The target is the Coenzyme Q-binding protein COQ10 START domain-containing protein from Actinomycetota.

Target sequence: MGAAAHYIEVDAPPQACYDWWRSLRKLPQIMSDVKSVEPKDGADHRTVWTVSGPAGTSLTWEADIVEDAAPQKIAWATVDSADPDVKNAGVVRFDDKGNGRTGVEISLTYDPPAGKLGEAVASLFADPQKKVERAAYEFKTVIEAR

Starting minibinder: QSFFGVIEEAYEKLMTSARALAEQFEELGDDEMYNRLMDAINTIKDFFYTLEDAYDKLEELNQ

Structure prediction before any mutation:
């Protein structure tokens, strides 16, 4: 199991940060391995994730919003009913710093798949702290350009 | 590192402009142009992080 978290301050209020994150559909803008996140059948709590896999392939899984405390927190986790090849969860927290600024903490956890699939996608799970730091940096550039 | 810092500043300005342009086409409902711009943005991002990885690797090897 891998886990990583990173904290950054952004020049945008907590509600704007929360609104950007809530659908999870914009995550490809800040996470280069994520190709798309789309609502399942138009539902607002379940999404289908498509992520880069080995040799130009894709991995897909479903995730649910498991905690939504607007505008302070969003948490999501893979849905076990599909027996996903990759199990992961994420939490983003928005701490009001006043004066239109927000402290943002992004936390990700994942369990890489076992066996041959895990070997084939090992690079996808390499250096999770760097991936989270890059996601936080990209989010800062996006939200401050509004 | 002032060299990579210059690259970071250029990247930020380029991405800010590219994302603003993509947003305009999203608001117009032109999904084709929006998707083309998002593909270009992701290509630039991949290039930038490849440069960062390369620079980090050179520093590691020179220790």

Every structure and binding outcome here is a computer prediction, not a measurement.

## Step 1: p.Glu12Phe

The starting binder has no reliable placement on the target, so its Glu12, in helix 1, has no contacts to report. Does p.Glu12Phe do anything to binding at all? Yes, it is predicted to strengthen it, and this design becomes the reference, the best so far, on which new mutations are made.

Phe12 rests against the target's Tyr137, Lys140, Thr141 and Glu144. Its ring probably gives this target helix a broad nonpolar partner.

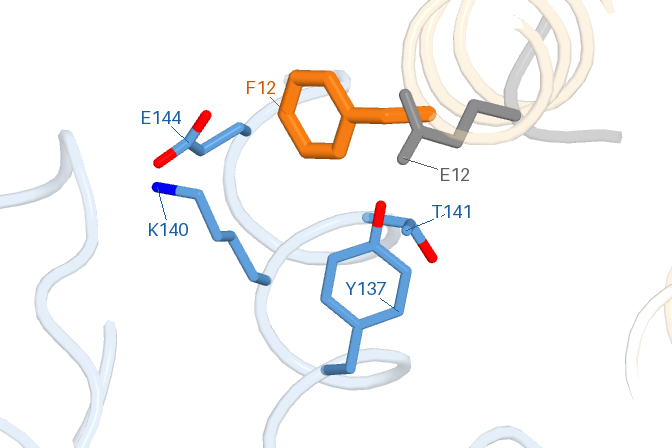
Binder mutation p.Glu12Phe, with the old side chain in gray, the new in orange, and target Tyr137, Lys140, Thr141 and Glu144 in blue. Only one of the repeated predictions is pictured each time, with dashes for its possible hydrogen bonds; only those that persist from model to model count as bonds in the text.

## Step 2: p.Arg19Ala

In binder helix 1, Arg19 forms a salt bridge with target Glu138, hydrogen-bonds to Thr141 and lies against Thr141 and Val142. Does p.Arg19Ala favour binding or disfavour it? Disfavours it, by prediction, so Arg19 stays.

The binder adopts a different pose, with Ala19 against target Gln29. Alanine presumably lacks the reach and charge to hold the earlier arrangement.

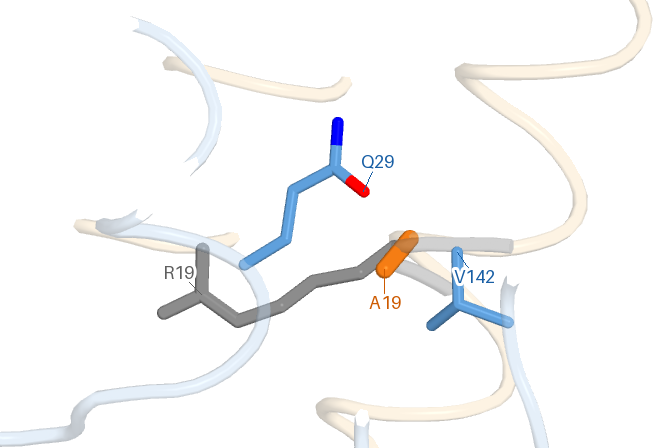
Binder p.Arg19Ala with target Gln29 and Val142, the old binder laid onto the new pose.

## Step 3: p.Phe12Asp

Binder Phe12 touches target Tyr137, Lys140, Thr141 and Glu144. What's p.Phe12Asp likely to do to binding? Likely diminish it greatly, so the reference holds.

No trustworthy pose remains. Aspartate, like the original glutamate, is charged and probably costly to pull out of water onto this patch.

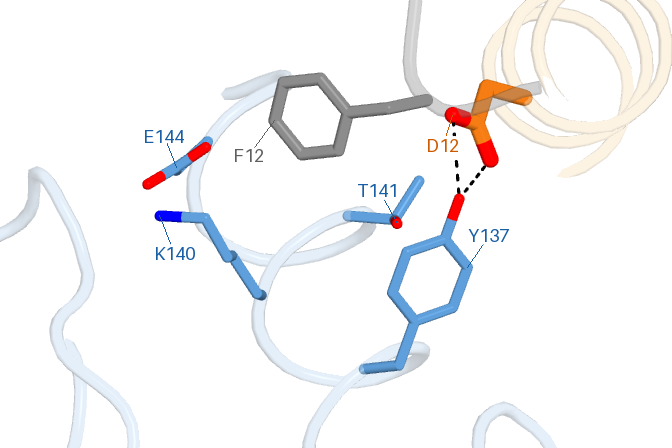
Binder p.Phe12Asp with target Tyr137, Lys140, Thr141 and Glu144.

## Step 4: p.Tyr49His and p.Asp53Ile

In binder helix 2, Tyr49 lies against target Arg134 and Glu138, hydrogen-bonding to the latter, while Asp53 forms salt bridges with target Lys130 and Arg134. Do p.Tyr49His and p.Asp53Ile make this binder stickier to the target? No, far less sticky in the prediction, and both are dropped.

The binder's placement becomes uncertain. The smaller ring, the lost charge or both could be responsible.

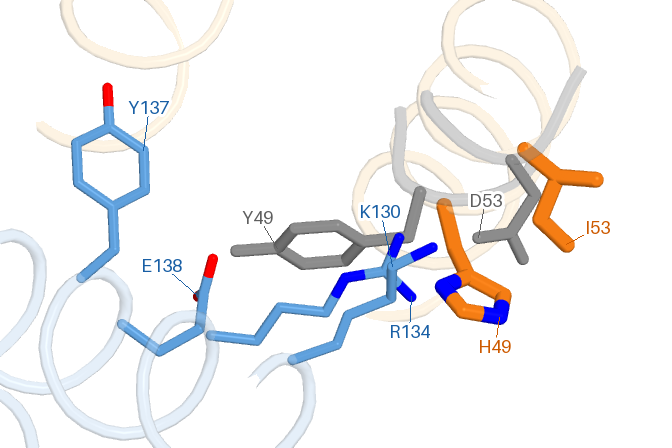
Binder p.Tyr49His and p.Asp53Ile laid onto the earlier pose, with target Lys130, Arg134, Tyr137 and Glu138.

## Step 5: p.Tyr11Met

Tyr11, in binder helix 1, contacts target Tyr137 and Glu138, with a hydrogen bond to the glutamate. Does p.Tyr11Met do anything to binding at all? Yes, it sharply weakens predicted binding, so Tyr11 stays.

No dependable pose emerges. Methionine has neither ring nor hydroxyl, suggesting that greasy bulk alone is not enough here.

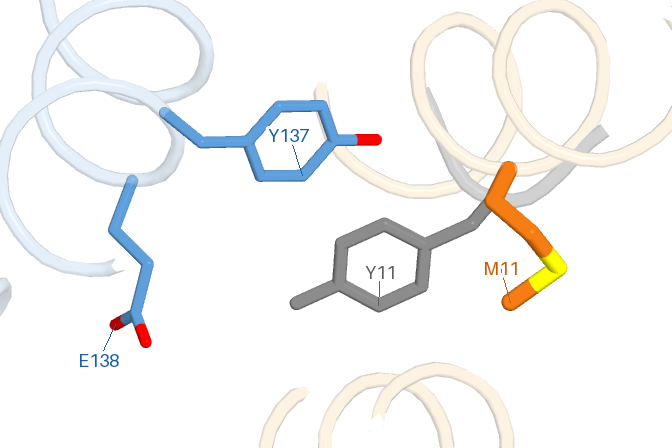
Binder p.Tyr11Met with target Tyr137 and Glu138.

## Step 6: p.Tyr49Asn

Binder Tyr49 leans on target Arg134 and Glu138 and hydrogen-bonds to Glu138. Does p.Tyr49Asn favour binding or disfavour it? Strongly disfavours it, as modelled, and the reference is unchanged.

The binder cannot be placed reliably. Asparagine can form hydrogen bonds, but is probably too short to replace tyrosine.

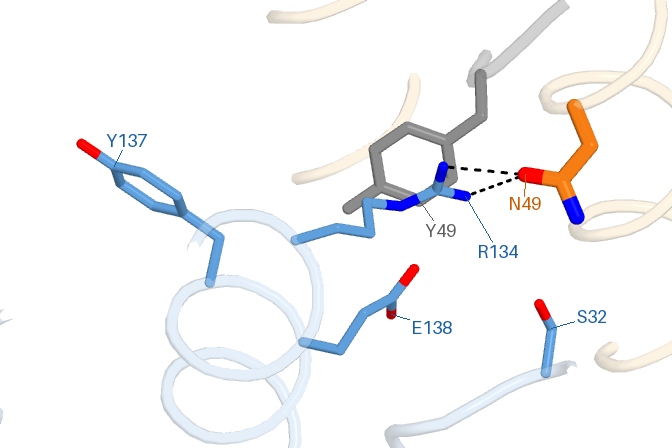
Binder p.Tyr49Asn with target Ser32, Arg134, Tyr137 and Glu138.

## Step 7: p.Glu8Asp

Glu8, in binder helix 1, rests against target Tyr137 and shares a backbone hydrogen bond with it. What's p.Glu8Asp likely to do to binding? Likely diminish it, so Glu8 stays.

Asp8 keeps the hydrogen bond but loses the packing, and binder Ala20 parts from target Ala145. With charge unchanged, glutamate's extra length seems to matter.

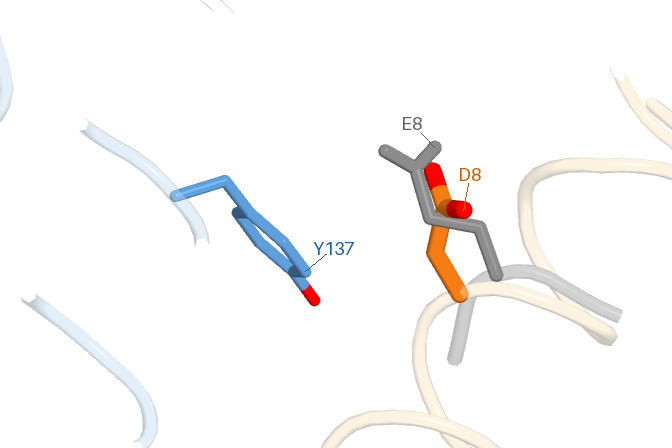
Binder p.Glu8Asp with target Tyr137.

## Step 8: p.Phe48Ile and p.Asp53Leu

In binder helix 2, Phe48 only grazes target Tyr137, while Asp53 pairs with target Lys130 and Arg134. Do p.Phe48Ile and p.Asp53Leu make this binder stickier? No, it is predicted to be much less sticky, and neither is kept.

There is no credible pose. A ring and a charge vanish together, so neither loss can take the blame alone.

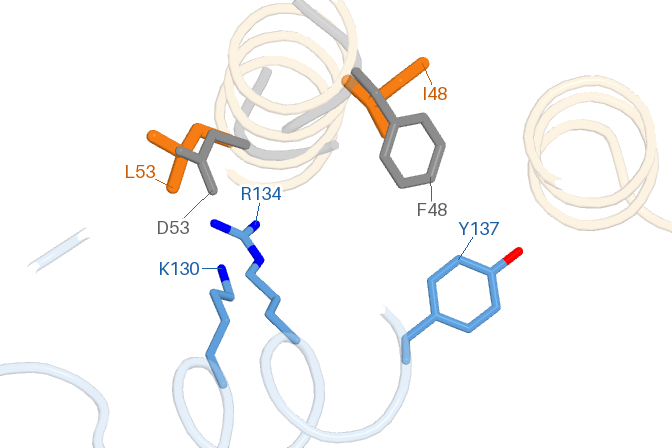
Binder p.Phe48Ile and p.Asp53Leu laid onto the earlier pose, with target Lys130, Arg134 and Tyr137.

## Step 9: p.Tyr49Gln

Binder Tyr49 supplies packing against target Arg134 and Glu138, plus its hydrogen bond to Glu138. Does p.Tyr49Gln do anything to binding at all? Yes, computed binding is far weaker, so Tyr49 remains.

The placement is again unreliable. Glutamine is longer than asparagine yet also fails, which points to a need for tyrosine's ring or precisely placed hydroxyl.

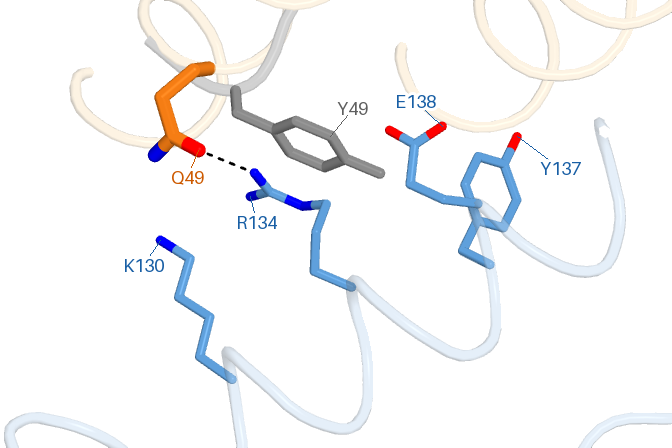
Binder p.Tyr49Gln with target Lys130, Arg134, Tyr137 and Glu138.

## Step 10: p.Glu52Tyr

Glu52, in binder helix 2, makes a salt bridge with target Arg134. Does p.Glu52Tyr favour binding or disfavour it? Disfavours it, the prediction says, and the reference stands.

Tyr52 merely brushes target Glu133 and Arg134, apparently giving up a charge pair for little in return.

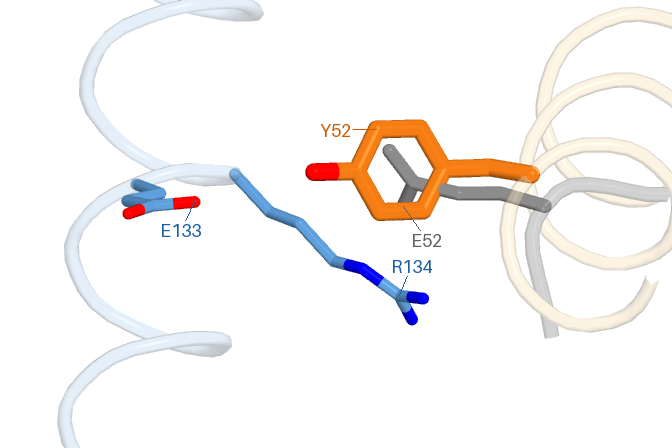
Binder p.Glu52Tyr with target Glu133 and Arg134.

## Step 11: p.Ser17Thr and p.Glu52Lys

Ser17, in binder helix 1, has no consistent target contact, while binder Glu52 pairs with target Arg134. What are p.Ser17Thr and p.Glu52Lys likely to do to binding? Likely enhance it greatly, and both enter the reference.

Lys52 forms a salt bridge with target Glu133 and lies against Tyr137, while Thr17 finds no regular partner. Binder Thr16 gains target Ala145, binder Phe12 and Thr16 lose target Thr141, and binder Asp56 loses its salt bridge to target Lys130. Lysine's new contacts are a plausible explanation, but neither mutation is tested alone.

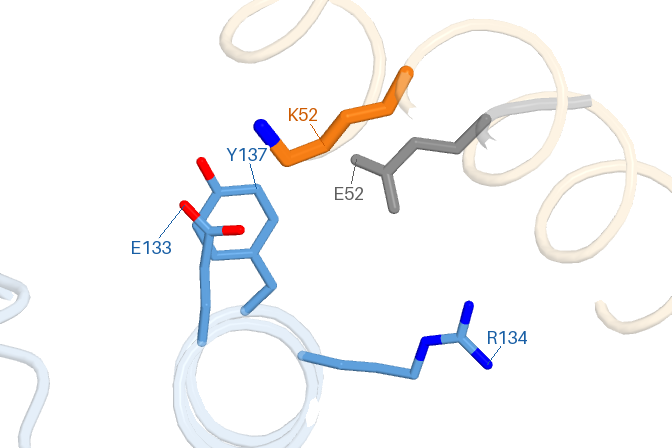
Binder p.Glu52Lys with target Glu133, Arg134 and Tyr137.

## Step 12: p.Lys45Ile and p.Phe48Asp

In binder helix 2, Lys45 touches target Glu138, and Phe48 now sits against target Tyr137. Do p.Lys45Ile and p.Phe48Asp make this binder stickier? No, far less sticky as modelled, so both are discarded.

No reliable pose survives. Removing a positive charge near Glu138 could hurt, as could swapping a ring for an acid.

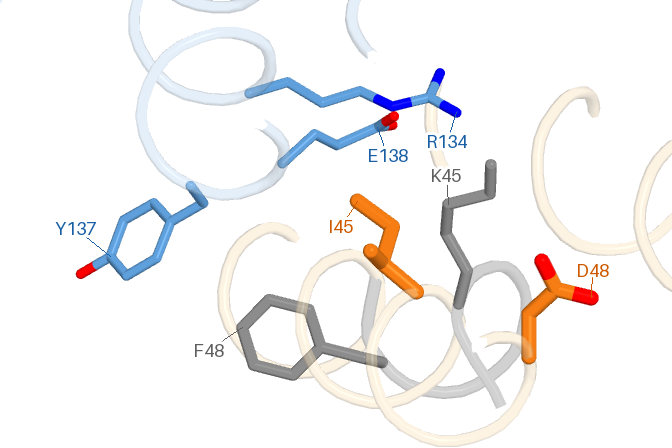
Binder p.Lys45Ile and p.Phe48Asp with target Arg134, Tyr137 and Glu138.

## Step 13: p.Glu23Leu

Glu23, in binder helix 1, forms a salt bridge with Arg146 in the target's terminal loop. Does p.Glu23Leu do anything to binding at all? Yes, it strengthens predicted binding and joins the reference.

Leu23 only skims target Ala145 and Arg146, so the contacts don't explain the gain. Leucine's preference for helices may contribute.

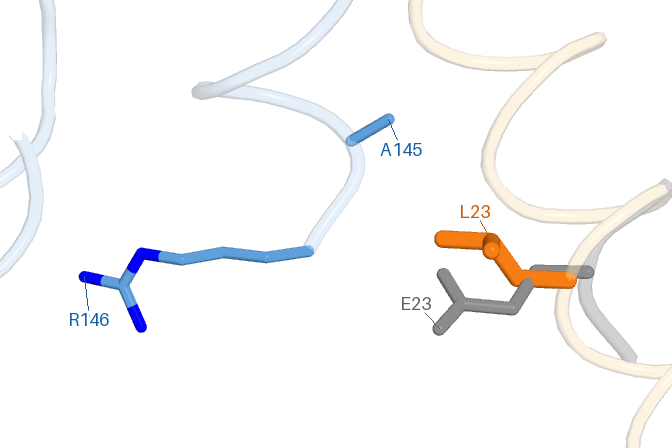
Binder p.Glu23Leu with target Ala145 and Arg146.

## Step 14: p.Arg19Tyr

Binder Arg19 pairs with target Glu138, hydrogen-bonds to Thr141 and touches Thr141 and Val142. Does p.Arg19Tyr favour binding or disfavour it? Heavily disfavours it in the calculation, so Arg19 stays.

The pose becomes uncertain. With both alanine and tyrosine falling short, the site probably wants arginine's positive charge and flexible reach.

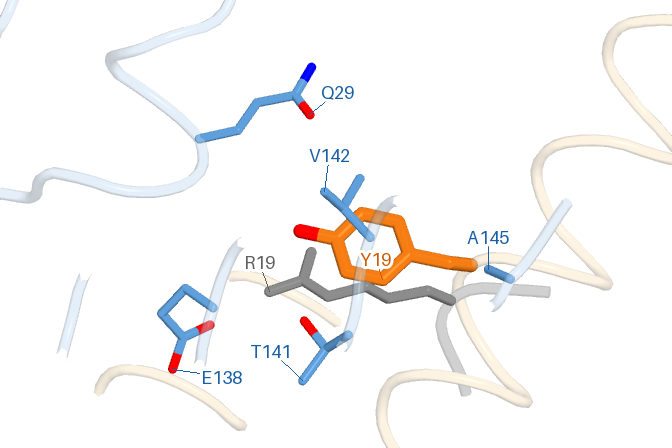
Binder p.Arg19Tyr with target Gln29, Glu138, Thr141, Val142 and Ala145.

## Step 15: p.Thr16Ser

Thr16, in binder helix 1, sits against target Glu144 and Ala145. What's p.Thr16Ser likely to do to binding? Likely enhance it, and the reference takes on Ser16.

Serine touches target Thr141 and Glu144. Binder Tyr11 also gains target Thr141, and binder Ala20 gains target Arg146. Shedding a methyl group may let the helix settle closer.

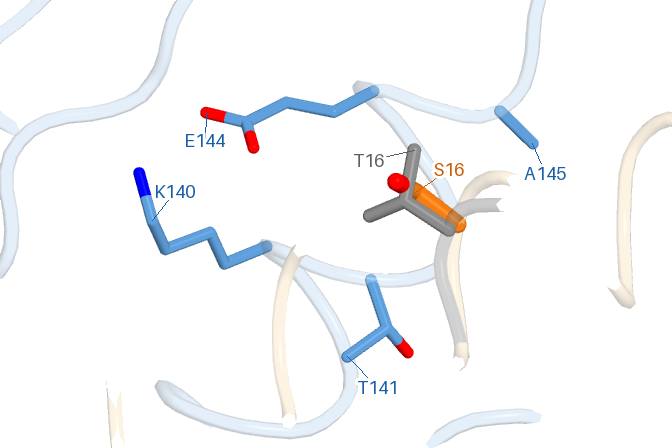
Binder p.Thr16Ser with target Lys140, Thr141, Glu144 and Ala145.

## Step 16: p.Phe12Leu

Binder Phe12 now rests on target Tyr137 and Lys140. Does p.Phe12Leu make this binder stickier? No, it is expected to be much less sticky, and Phe12 is retained.

Leu12 touches the same residues, but the contacts just gained by binder Tyr11 and Ala20 disappear, as does a like-charge approach between binder Asp56 and target Glu133. The flat ring may seat the whole binder in a way leucine cannot.

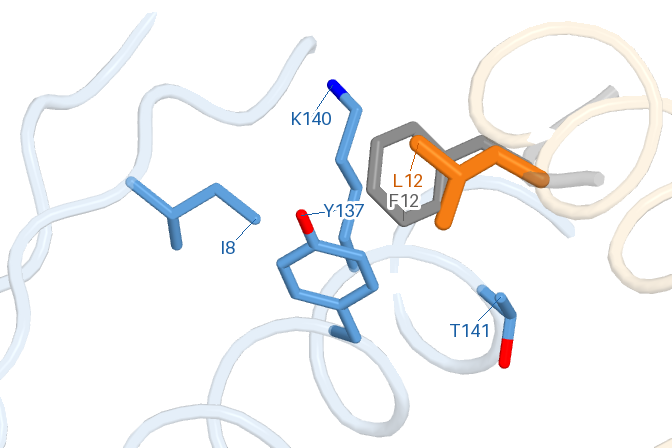
Binder p.Phe12Leu with target Ile8, Tyr137, Lys140 and Thr141.

## Step 17: p.Asp53Gln

Binder Asp53 forms salt bridges with target Lys130 and Arg134. Does p.Asp53Gln do anything to binding at all? Not really, it's predicted to be neutral, and the reference keeps Asp53.

Gln53 has no lasting target contact, so those bridges appear dispensable. That casts suspicion on p.Tyr49His and p.Phe48Ile in steps 4 and 8, although those steps put nonpolar residues at 53 in an earlier reference.

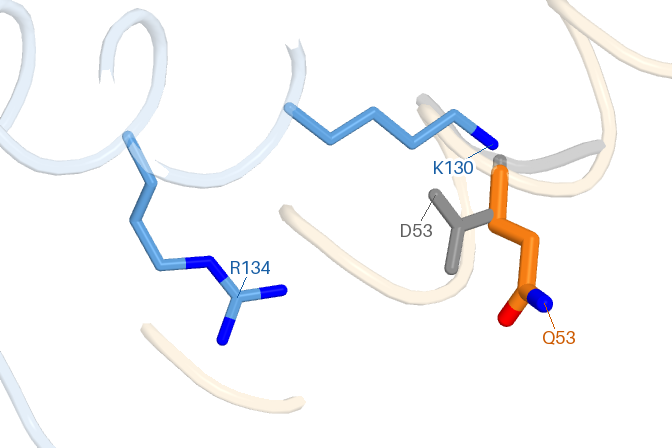
Binder p.Asp53Gln with target Lys130 and Arg134.

## Step 18: p.Ala20Leu

Ala20, in binder helix 1, touches target Ala145 and Arg146. Does p.Ala20Leu favour binding or disfavour it? Neither, it seems from the prediction, so Ala20 stays.

Leu20 meets the same residues. The target's chain end probably accommodates extra bulk without rewarding it.

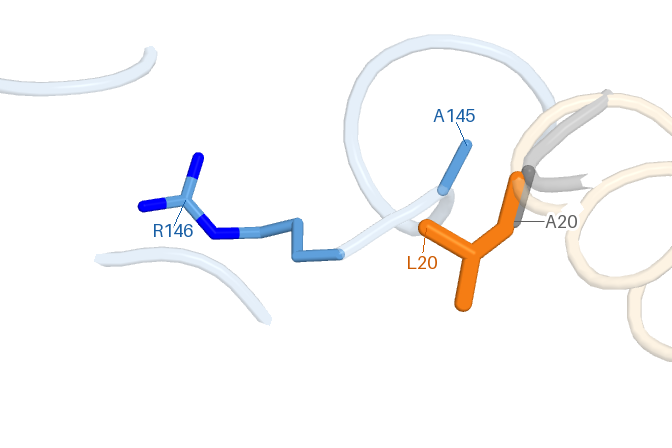
Binder p.Ala20Leu with target Ala145 and Arg146.

## Step 19: p.Lys52Arg

Binder Lys52 pairs with target Glu133 and lies against Tyr137. What's p.Lys52Arg likely to do to binding? Likely diminish it, so Lys52 stays.

Arg52 keeps the salt bridge but trades packing against Tyr137 for a hydrogen bond. Binder Ala20 loses target Arg146, and binder Asp56 no longer crowds target Glu133. Lysine's shape seems to matter alongside its charge.

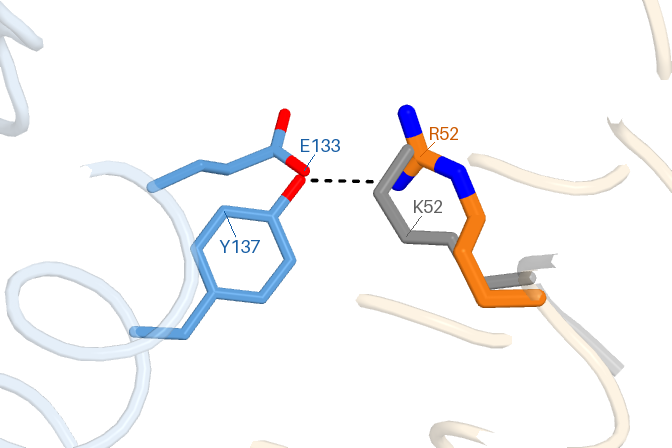
Binder p.Lys52Arg with target Glu133 and Tyr137.

## What this target wants

The best design carries p.Glu12Phe, p.Thr16Ser, p.Ser17Thr, p.Glu23Leu and p.Glu52Lys. It has a confidently modelled interface and is predicted to bind far better than the start.

Final sequence: QSFFGVIEEAYFKLMSTARALALQFEELGDDEMYNRLMDAINTIKDFFYTLKDAYDKLEELNQ

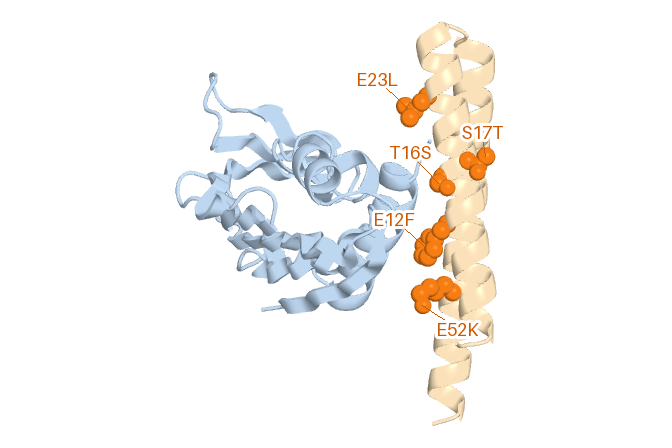
The final complex, with the target pale blue, the binder pale orange and side chains changed from the start as orange spheres.

The predictions favour a binder whose two helices grip the target helix around Tyr137, Glu138 and Thr141. On binder helix 1, that means glutamate's length at 8, a hydrogen-bonding tyrosine at 11, phenylalanine's ring at 12, a small serine at 16 and arginine at 19 to reach target Glu138. On binder helix 2, they favour tyrosine at 49 and probably lysine at 52, facing target Glu133. Binder Lys45 and Phe48 look worth keeping, though they are only changed in pairs of mutations.

At the binder's edges, leucine is preferred to glutamate at 23, position 20 accepts alanine or leucine, and 53 accepts aspartate or glutamine. The predictions argue against acids at 12, nonaromatic replacements at 11, 12 or 49, and removing the charge at 19. Even conservative swaps, such as aspartate at 8 or arginine at 52, cost predicted binding.